The target is a DUF1801 domain-containing protein from Telluribacter, possibly one domain of it: METTPYEYIEKQNPHVRGILFTMLGVIQTADEGISCRMNWGIPFFYFRGSSWCYLAFVKKWNCVEIGFTRGHLLPNNSGILLDRGRNTVRSIAFSSLQDFYSREEAVREVIQEALLLDISDTNYRPQIPR

The starting design is a minibinder of 81 residues: MSEEEKLEEEKKAFERARELARKLEKAKTSREAHQLLIAAKDLYDKAKRLDLSEDVYDEIRFLAYKIYDLKEKLKEEEARQ

Computed backbone of the complex, before any changes:
Amino acid sequence: METTPYEYIEKQNPHVRGILFTMLGVIQTADEGISCRMNWGIPFFYFRGSSWCYLAFVKKWNCVEIGFTRGHLLPNNSGILLDRGRNTVRSIAFSSLQDFYSREEAVREVIQEALLLDISDTNYRPQIPR
Amino acid sequence: MSEEEKLEEEKKAFERARELARKLEKAKTSREAHQLLIAAKDLYDKAKRLDLSEDVYDEIRFLAYKIYDLKEKLKEEEARQ
Repeated sequence: METTPYEYIEKQNPHVRGILFTMLGVIQTADEGISCRMNWGIPFFYFRGSSWCYLAFVKKWNCVEIGFTRGHLLPNNSGILLDRGRNTVRSIAFSSLQDFYSREEAVREVIQEALLLDISDTNYRPQIPR
Repeated sequence: MSEEEKLEEEKKAFERARELARKLEKAKTSREAHQLLIAAKDLYDKAKRLDLSEDVYDEIRFLAYKIYDLKEKLKEEEARQ
């Protein structure tokens, strides 16, 4: 029996839940073609048949993260992408909604750059299902 | 914001959410559902900025989940056409 993205978000404490839901909205409304479903126990987002980012509460860092599965290919012009010792994944971390509001333009720019990357590379298939 | 102003803003938020729910019942395309999703997101963001009650947040989130489900259903149907 699989947890849905909604169940994942709703089970978090109110502070985390608010951040997760706000980021769900930011990601989902970036393009009409984006869909969301659970993968690896967290919400994953798909565009043109391929996953391109995920949304999770990261207990180790006590923050919500948007992780970009091909993040290493993204320009980090604003410096908000963290590698945390990972080869390909890069993420943006939020400990509060203020972290998002203060960086909103940069966050939206990274999302658009990630979507553009998927358009330019239709043959790329990460190892993450669908 | 005063307690009276906050209560009035909460009433407006609930009324807006119910209006979106009625529009959702009439939505026939994934594009229409997507526009409702944007509206629900904007309503949620406003409610958070005004520090409204958890009841308001709950109402908007569950509305948005229904919108997500309908949008995905309509996208699948449209892809078969």

The site is mostly helical, including target Tyr6, Glu10, Arg17, Phe21, Gly25, Thr29, Leu97 and Tyr101, with a loop from Asp31 to Ile34. The binder faces it with its second and third helices. All structures and binding effects here are computed, and none is a laboratory measurement.

Problem. Binder Lys48, in the second helix, rests against target Leu97. What does K48S do?

Solution. The mutant is predicted to bind far more tightly and becomes the running best. Ser48 only grazes target Leu97 and Tyr101, so the gain may come from removing a long, charged side chain from beside a hydrophobic patch.

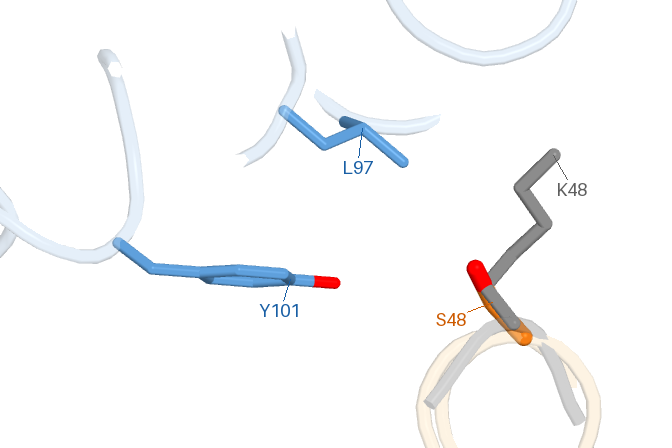
K48S near target Leu97 and Tyr101, with the old side chain gray, the new one orange and target residues blue. These views use one predicted model apiece and draw its polar contacts as dashes; some don't hold up in repeat predictions, and the text doesn't count them.

Problem. Binder Ser48 brushes target Leu97 and Tyr101. Arg61, in the binder's third helix, forms a salt bridge with target Glu10 and lies against Phe21 and the like-charged Arg17. What follows from S48A with R61K?

Solution. Computed binding goes down. Ala48 has no steady contact. Lys61 keeps Glu10 and Phe21 but stops packing on Arg17, and binder Phe62 loses Glu10. Arginine's flat end may fit better, though the two mutations cannot be separated.

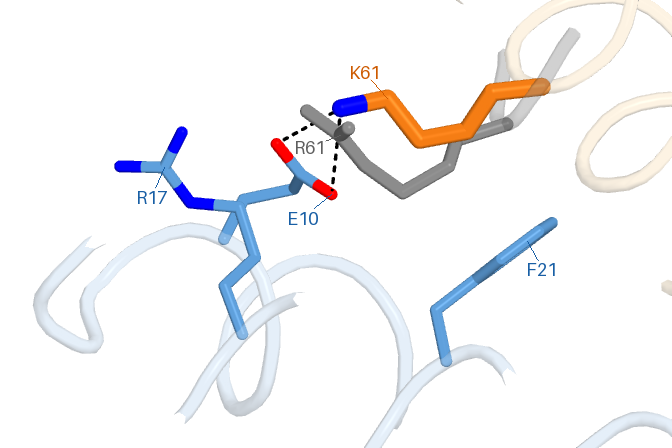
R61K with target Glu10, Arg17 and Phe21.

Problem. Binder Tyr44, in the second helix, leans on target Phe21. How does Y44F, which removes its hydroxyl, fare?

Solution. It comes out far behind in the prediction. The binder sits differently, with Phe44 against target Trp40 and Gly41. The hydroxyl may favor the original placement, although its contacts do not show how.

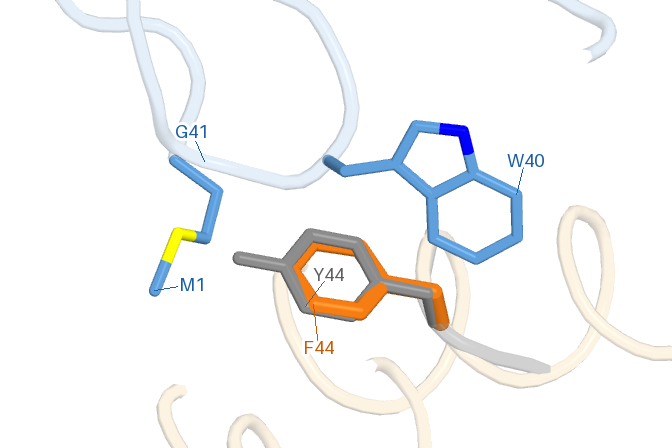
Y44F with target Met1, Trp40 and Gly41, the old binder laid onto the new pose.

Problem. Binder Lys71, in the third helix, lies along target Glu32 and hydrogen-bonds to its backbone. What about K71F?

Solution. Predicted binding is much weaker. The binder shifts, and Phe71 meets target Pro126. A phenyl ring cannot donate a hydrogen bond, which probably costs the hold on the loop.

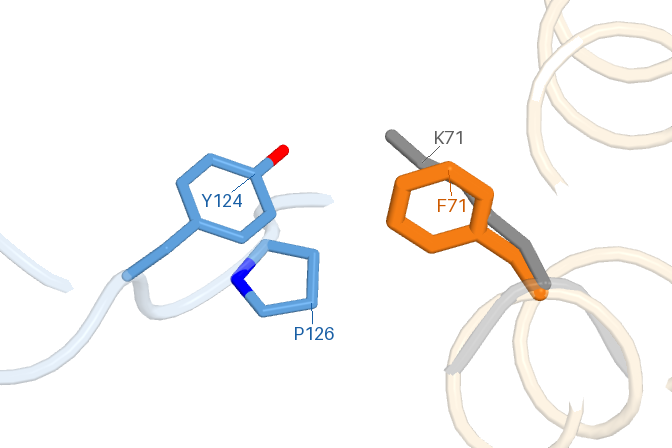
K71F with target Tyr124 and Pro126, the old binder laid onto the new pose.

Problem. In the running best, binder Arg49 on the second helix lies against target Tyr101. What is the effect of R49M?

Solution. It is expected to hurt greatly, and the binder finds no reliable placement. Methionine has length but lacks the flat, positive group that probably suits a tyrosine ring.

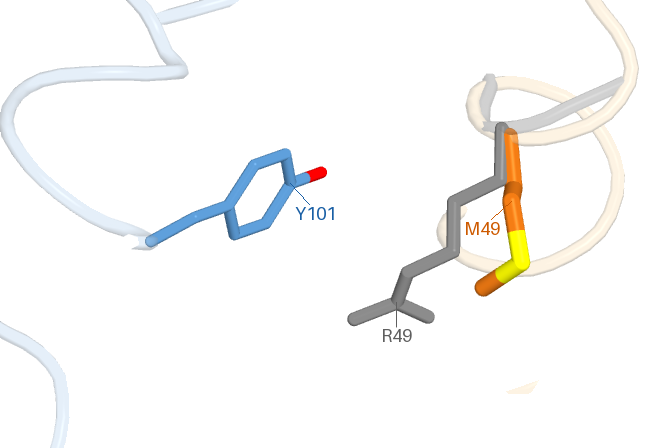
R49M by target Tyr101, the mutant laid onto the earlier pose.

Problem. Binder Arg31, in the second helix, pairs with target Glu32. Binder Tyr68, in the third, touches target Tyr6, Gln28 and Cys36, hydrogen-bonding to the Cys36 backbone. What do R31N and Y68M do together?

Solution. Computed binding falls sharply, leaving the pose uncertain. A charge, a ring and a hydroxyl vanish at once, so this mutant cannot tell us which matters.

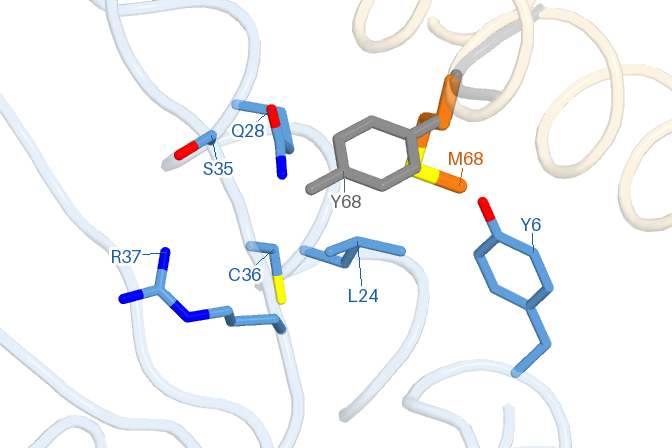
Y68M near target Tyr6, Gln28 and Cys36, the mutant laid onto the earlier pose.

Problem. Binder Arg61 pairs with target Glu10 while lying on Arg17 and Phe21. How does R61Y compare?

Solution. The mutant is predicted to bind far more weakly, with no dependable pose. Tyrosine removes the like charge beside Arg17, but it also gives up the Glu10 salt bridge, plausibly the greater loss.

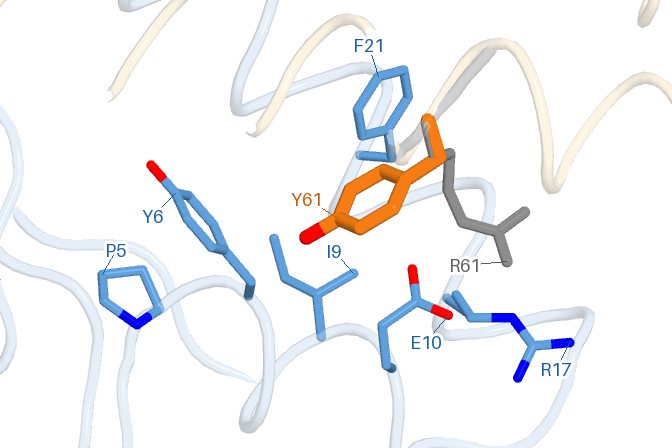
R61Y near target Glu10, Arg17 and Phe21, the mutant laid onto the earlier pose.

Problem. Binder Lys75, in the third helix, now only skims target Glu32 through Ser35. What happens with K75E?

Solution. It lands far behind in the prediction, without a settled placement. Charge acts at a distance, so the acidic Asp31 and Glu32 of the target loop may repel a glutamate even where contact is light.

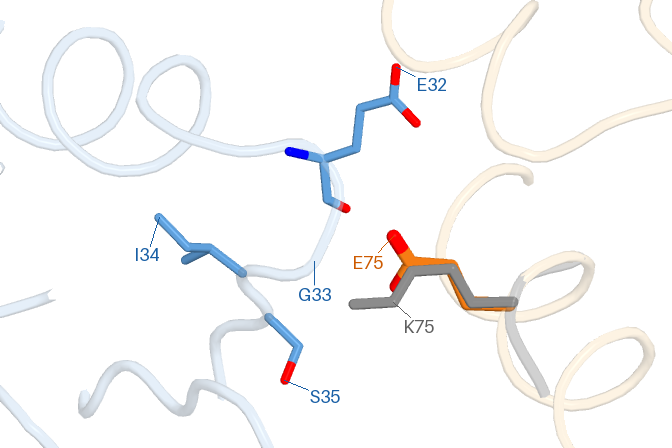
K75E by target Glu32, Gly33, Ile34 and Ser35, the mutant laid onto the earlier pose.

Problem. Binder Lys71 reaches the backbone of target Glu32. What does K71H bring?

Solution. Computed binding drops steeply. The pose changes and His71 holds no steady contact. Like phenylalanine, histidine is a shorter, stiffer and largely neutral replacement, suggesting that this loop prefers lysine's reach and charge.

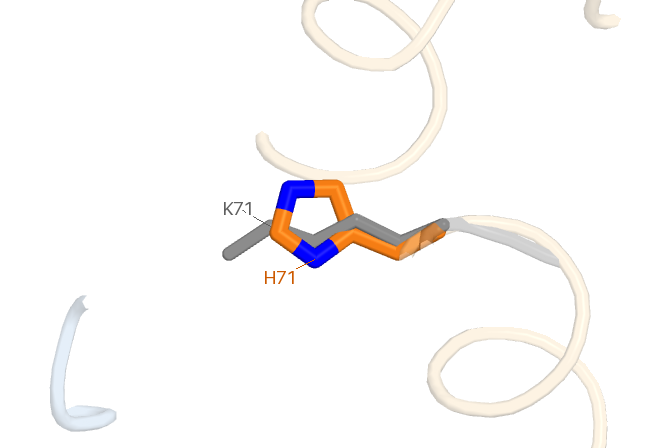
K71H, the old binder laid onto the new pose, with no target residue near enough to draw.

Problem. Binder Tyr44 meets target Phe21, and binder Arg49 meets target Tyr101. What comes of Y44F with R49I?

Solution. The pair is expected to hurt badly. Phe44 stays on Phe21 this time, while Ile49 hardly reaches Tyr101. Either could be responsible, since Y44F and another hydrophobic replacement of Arg49 each fell behind alone.

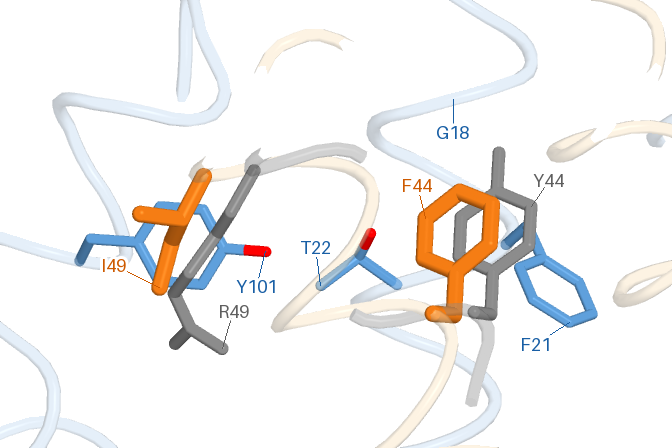
Y44F and R49I with target Gly18, Phe21, Thr22 and Tyr101.

Problem. Binder Lys41, in the second helix, covers target Gly25, Val26 and Thr29, close to the like-charged Arg108. What does K41E do?

Solution. Predicted binding is far weaker, and no trustworthy pose emerges. Glutamate might attract Arg108, but a carboxylate is probably costly to bury against this largely nonpolar stretch of helix.

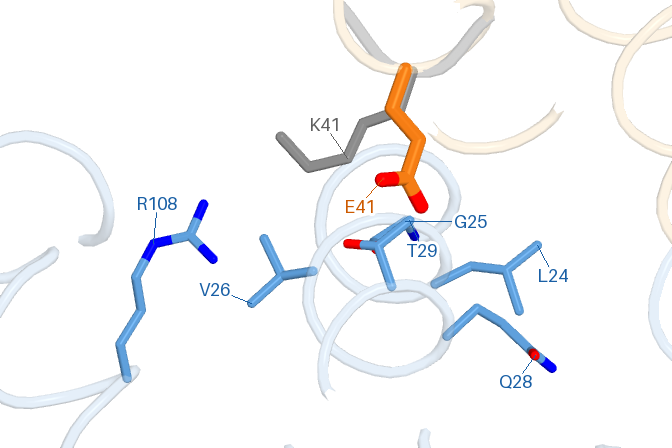
K41E near target Gly25, Val26, Thr29 and Arg108, the mutant laid onto the earlier pose.

Problem. Binder Tyr68 spans target Tyr6, Gln28 and Cys36. Where does Y68N leave the design?

Solution. It trails by a wide margin in the prediction, and its placement is unresolved. Asparagine can hydrogen-bond, but is likely too small to cover the surface that the ring does.

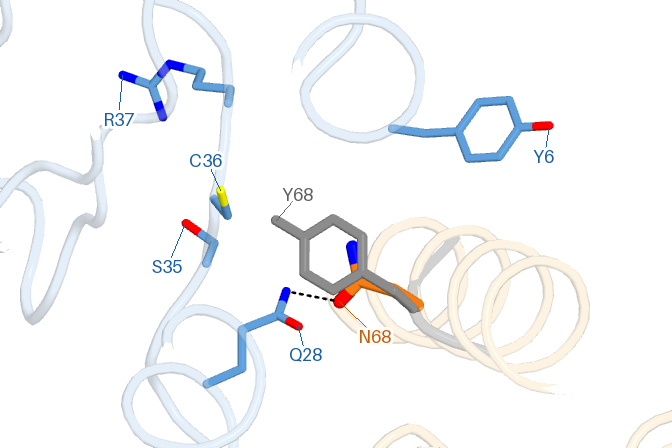
Y68N near target Tyr6, Gln28 and Cys36.

Problem. Binder Arg31 forms a salt bridge with target Glu32. What does R31N do alone?

Solution. Computed binding goes far down, with no reliable pose. Short, neutral asparagine cannot make that bridge, which probably helps position this design. R31N could thus account for the earlier loss with Y68M, whose own effect remains unknown.

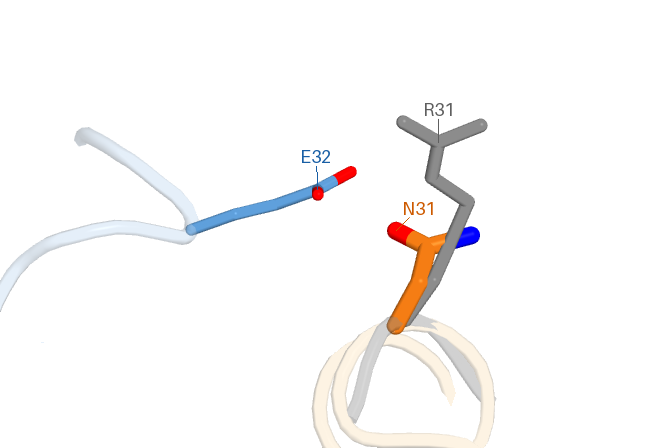
R31N by target Glu32, the mutant laid onto the earlier pose.

Problem. Binder Glu54, in the third helix, forms a salt bridge with target Arg17. What is the result of E54K?

Solution. Predicted binding is about the same, and the running best stays. Lys54 makes no lasting contact. The bridge apparently adds little, perhaps because water competes for both charges.

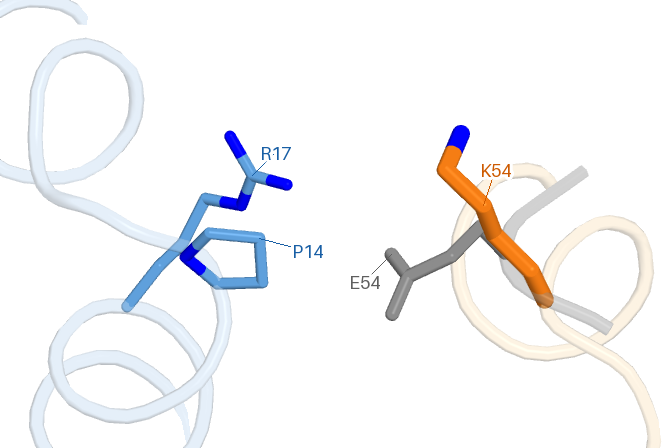
E54K with target Pro14 and Arg17.

Problem. Binder Ser30, in the second helix, has no steady contact with the target. How does S30A fare?

Solution. It comes out ahead in the prediction and joins K48S in the running best. Ala30 has no steady contact either, so the interface does not explain the gain. An effect on the binder's own shape is possible.

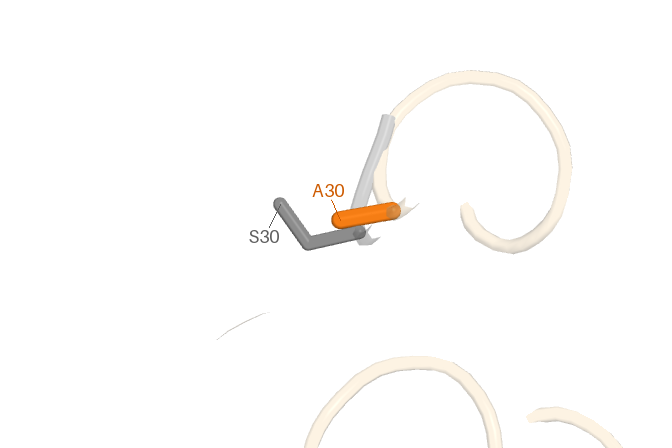
S30A, with no target residue near enough to draw.

Problem. Binder Ile38, in the second helix, sits on target Thr29, and binder Glu54 pairs with target Arg17. What follows from I38K with E54D?

Solution. The mutant is predicted to bind much more weakly, its pose in doubt. Since position 54 tolerated charge reversal, the likelier cause is lysine replacing a hydrophobic contact on Thr29, but neither mutation is tested alone.

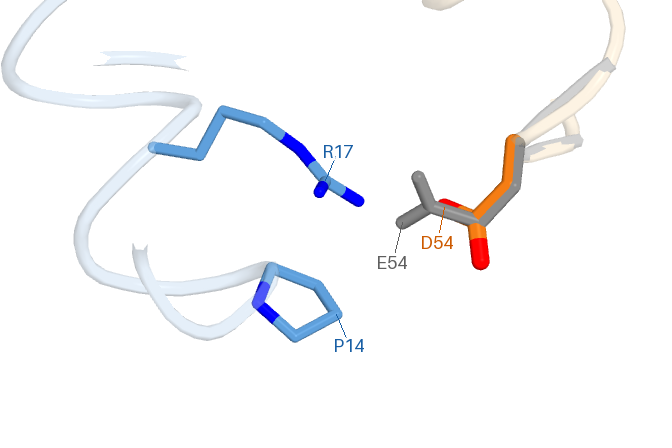
E54D near target Pro14 and Arg17, the mutant laid onto the earlier pose.

Problem. Binder His34, in the second helix, touches target Thr29 and Glu32. Binder Lys41 lies over target Gly25, Val26 and Thr29, near Arg108. What do H34F and K41H do together?

Solution. Computed binding goes up greatly, and both enter the running best. Phe34 covers target Thr29, Asp31 and Glu32, while His41 rests on Phe21 and Gly25. Binder Tyr68 gains target Leu24 but loses its Cys36 hydrogen bond, Lys71 adds one to the Ile34 backbone, and Leu37 leaves Thr29. Better ring packing and less repulsion from Arg108 may both contribute, so neither mutation can claim the credit.

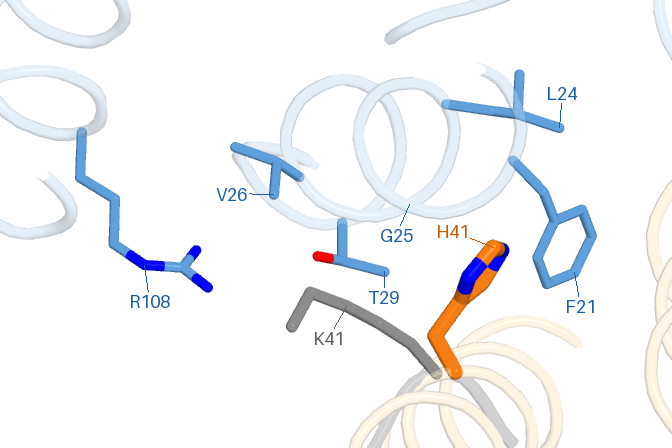
K41H with target Phe21, Gly25, Val26, Thr29 and Arg108.

Problem. In this new running best, binder Glu54 still pairs with target Arg17. What does E54K do here?

Solution. The prediction is essentially unchanged, so Glu54 stays. Lys54 again has no steady partner, supporting the idea that this bridge is dispensable.

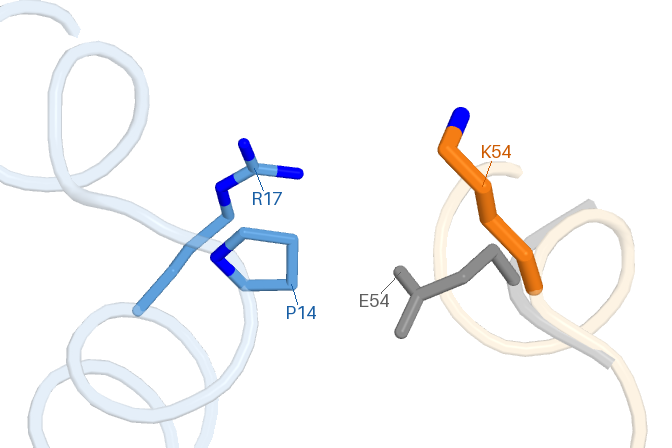
E54K beside target Pro14 and Arg17.

The best design overall carries S30A, H34F, K41H and K48S, and is predicted to bind far more tightly than the start, with a confidently modelled interface: MSEEEKLEEEKKAFERARELARKLEKAKTAREAFQLLIAAHDLYDKASRLDLSEDVYDEIRFLAYKIYDLKEKLKEEEARQ

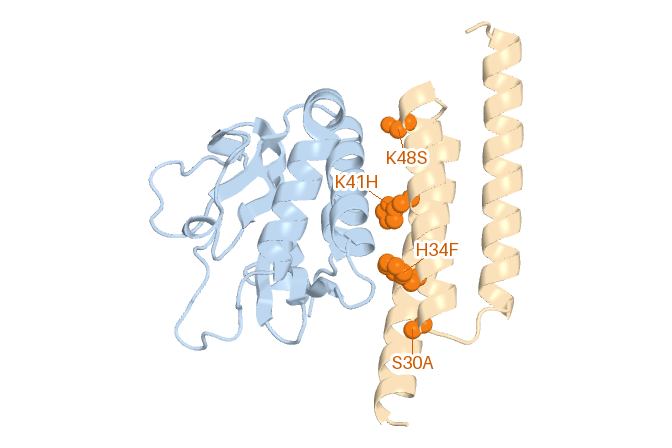
The final complex, target pale blue and binder pale orange, with side chains that differ from the start as orange spheres.

The predictions favor a binder that covers the target's helical face with rings and other nonpolar groups. Binder His41, Tyr44, Ala64 and Tyr65 gather around target Phe21, Phe34 and Ile38 cover Thr29, and Tyr68 spans Tyr6, Leu24 and Gln28. Tyrosine is preferred at 44 and 68, and phenylalanine at 34 is favored together with histidine at 41. Binder Phe62, Tyr65 and Asp69 also engage target Tyr6 or Glu10, though their positions go untested.

Around this core, the predictions favor long, positive side chains: binder Arg61 at target Glu10, Lys71 at the loop backbone, and Arg49 at Tyr101 and, in the final design, Glu104. Binder Arg31 and Lys75 also resist the replacements tried, although neither is a steady contact in the final complex. Serine is preferred over lysine at 48 and alanine over serine at 30, while 54 accepts either glutamate or lysine.

They disfavor glutamate at 41 or 75, the rings tried at 61 and 71, methionine at 49, asparagine at 31 or 68, phenylalanine at 44, and probably lysine at 38.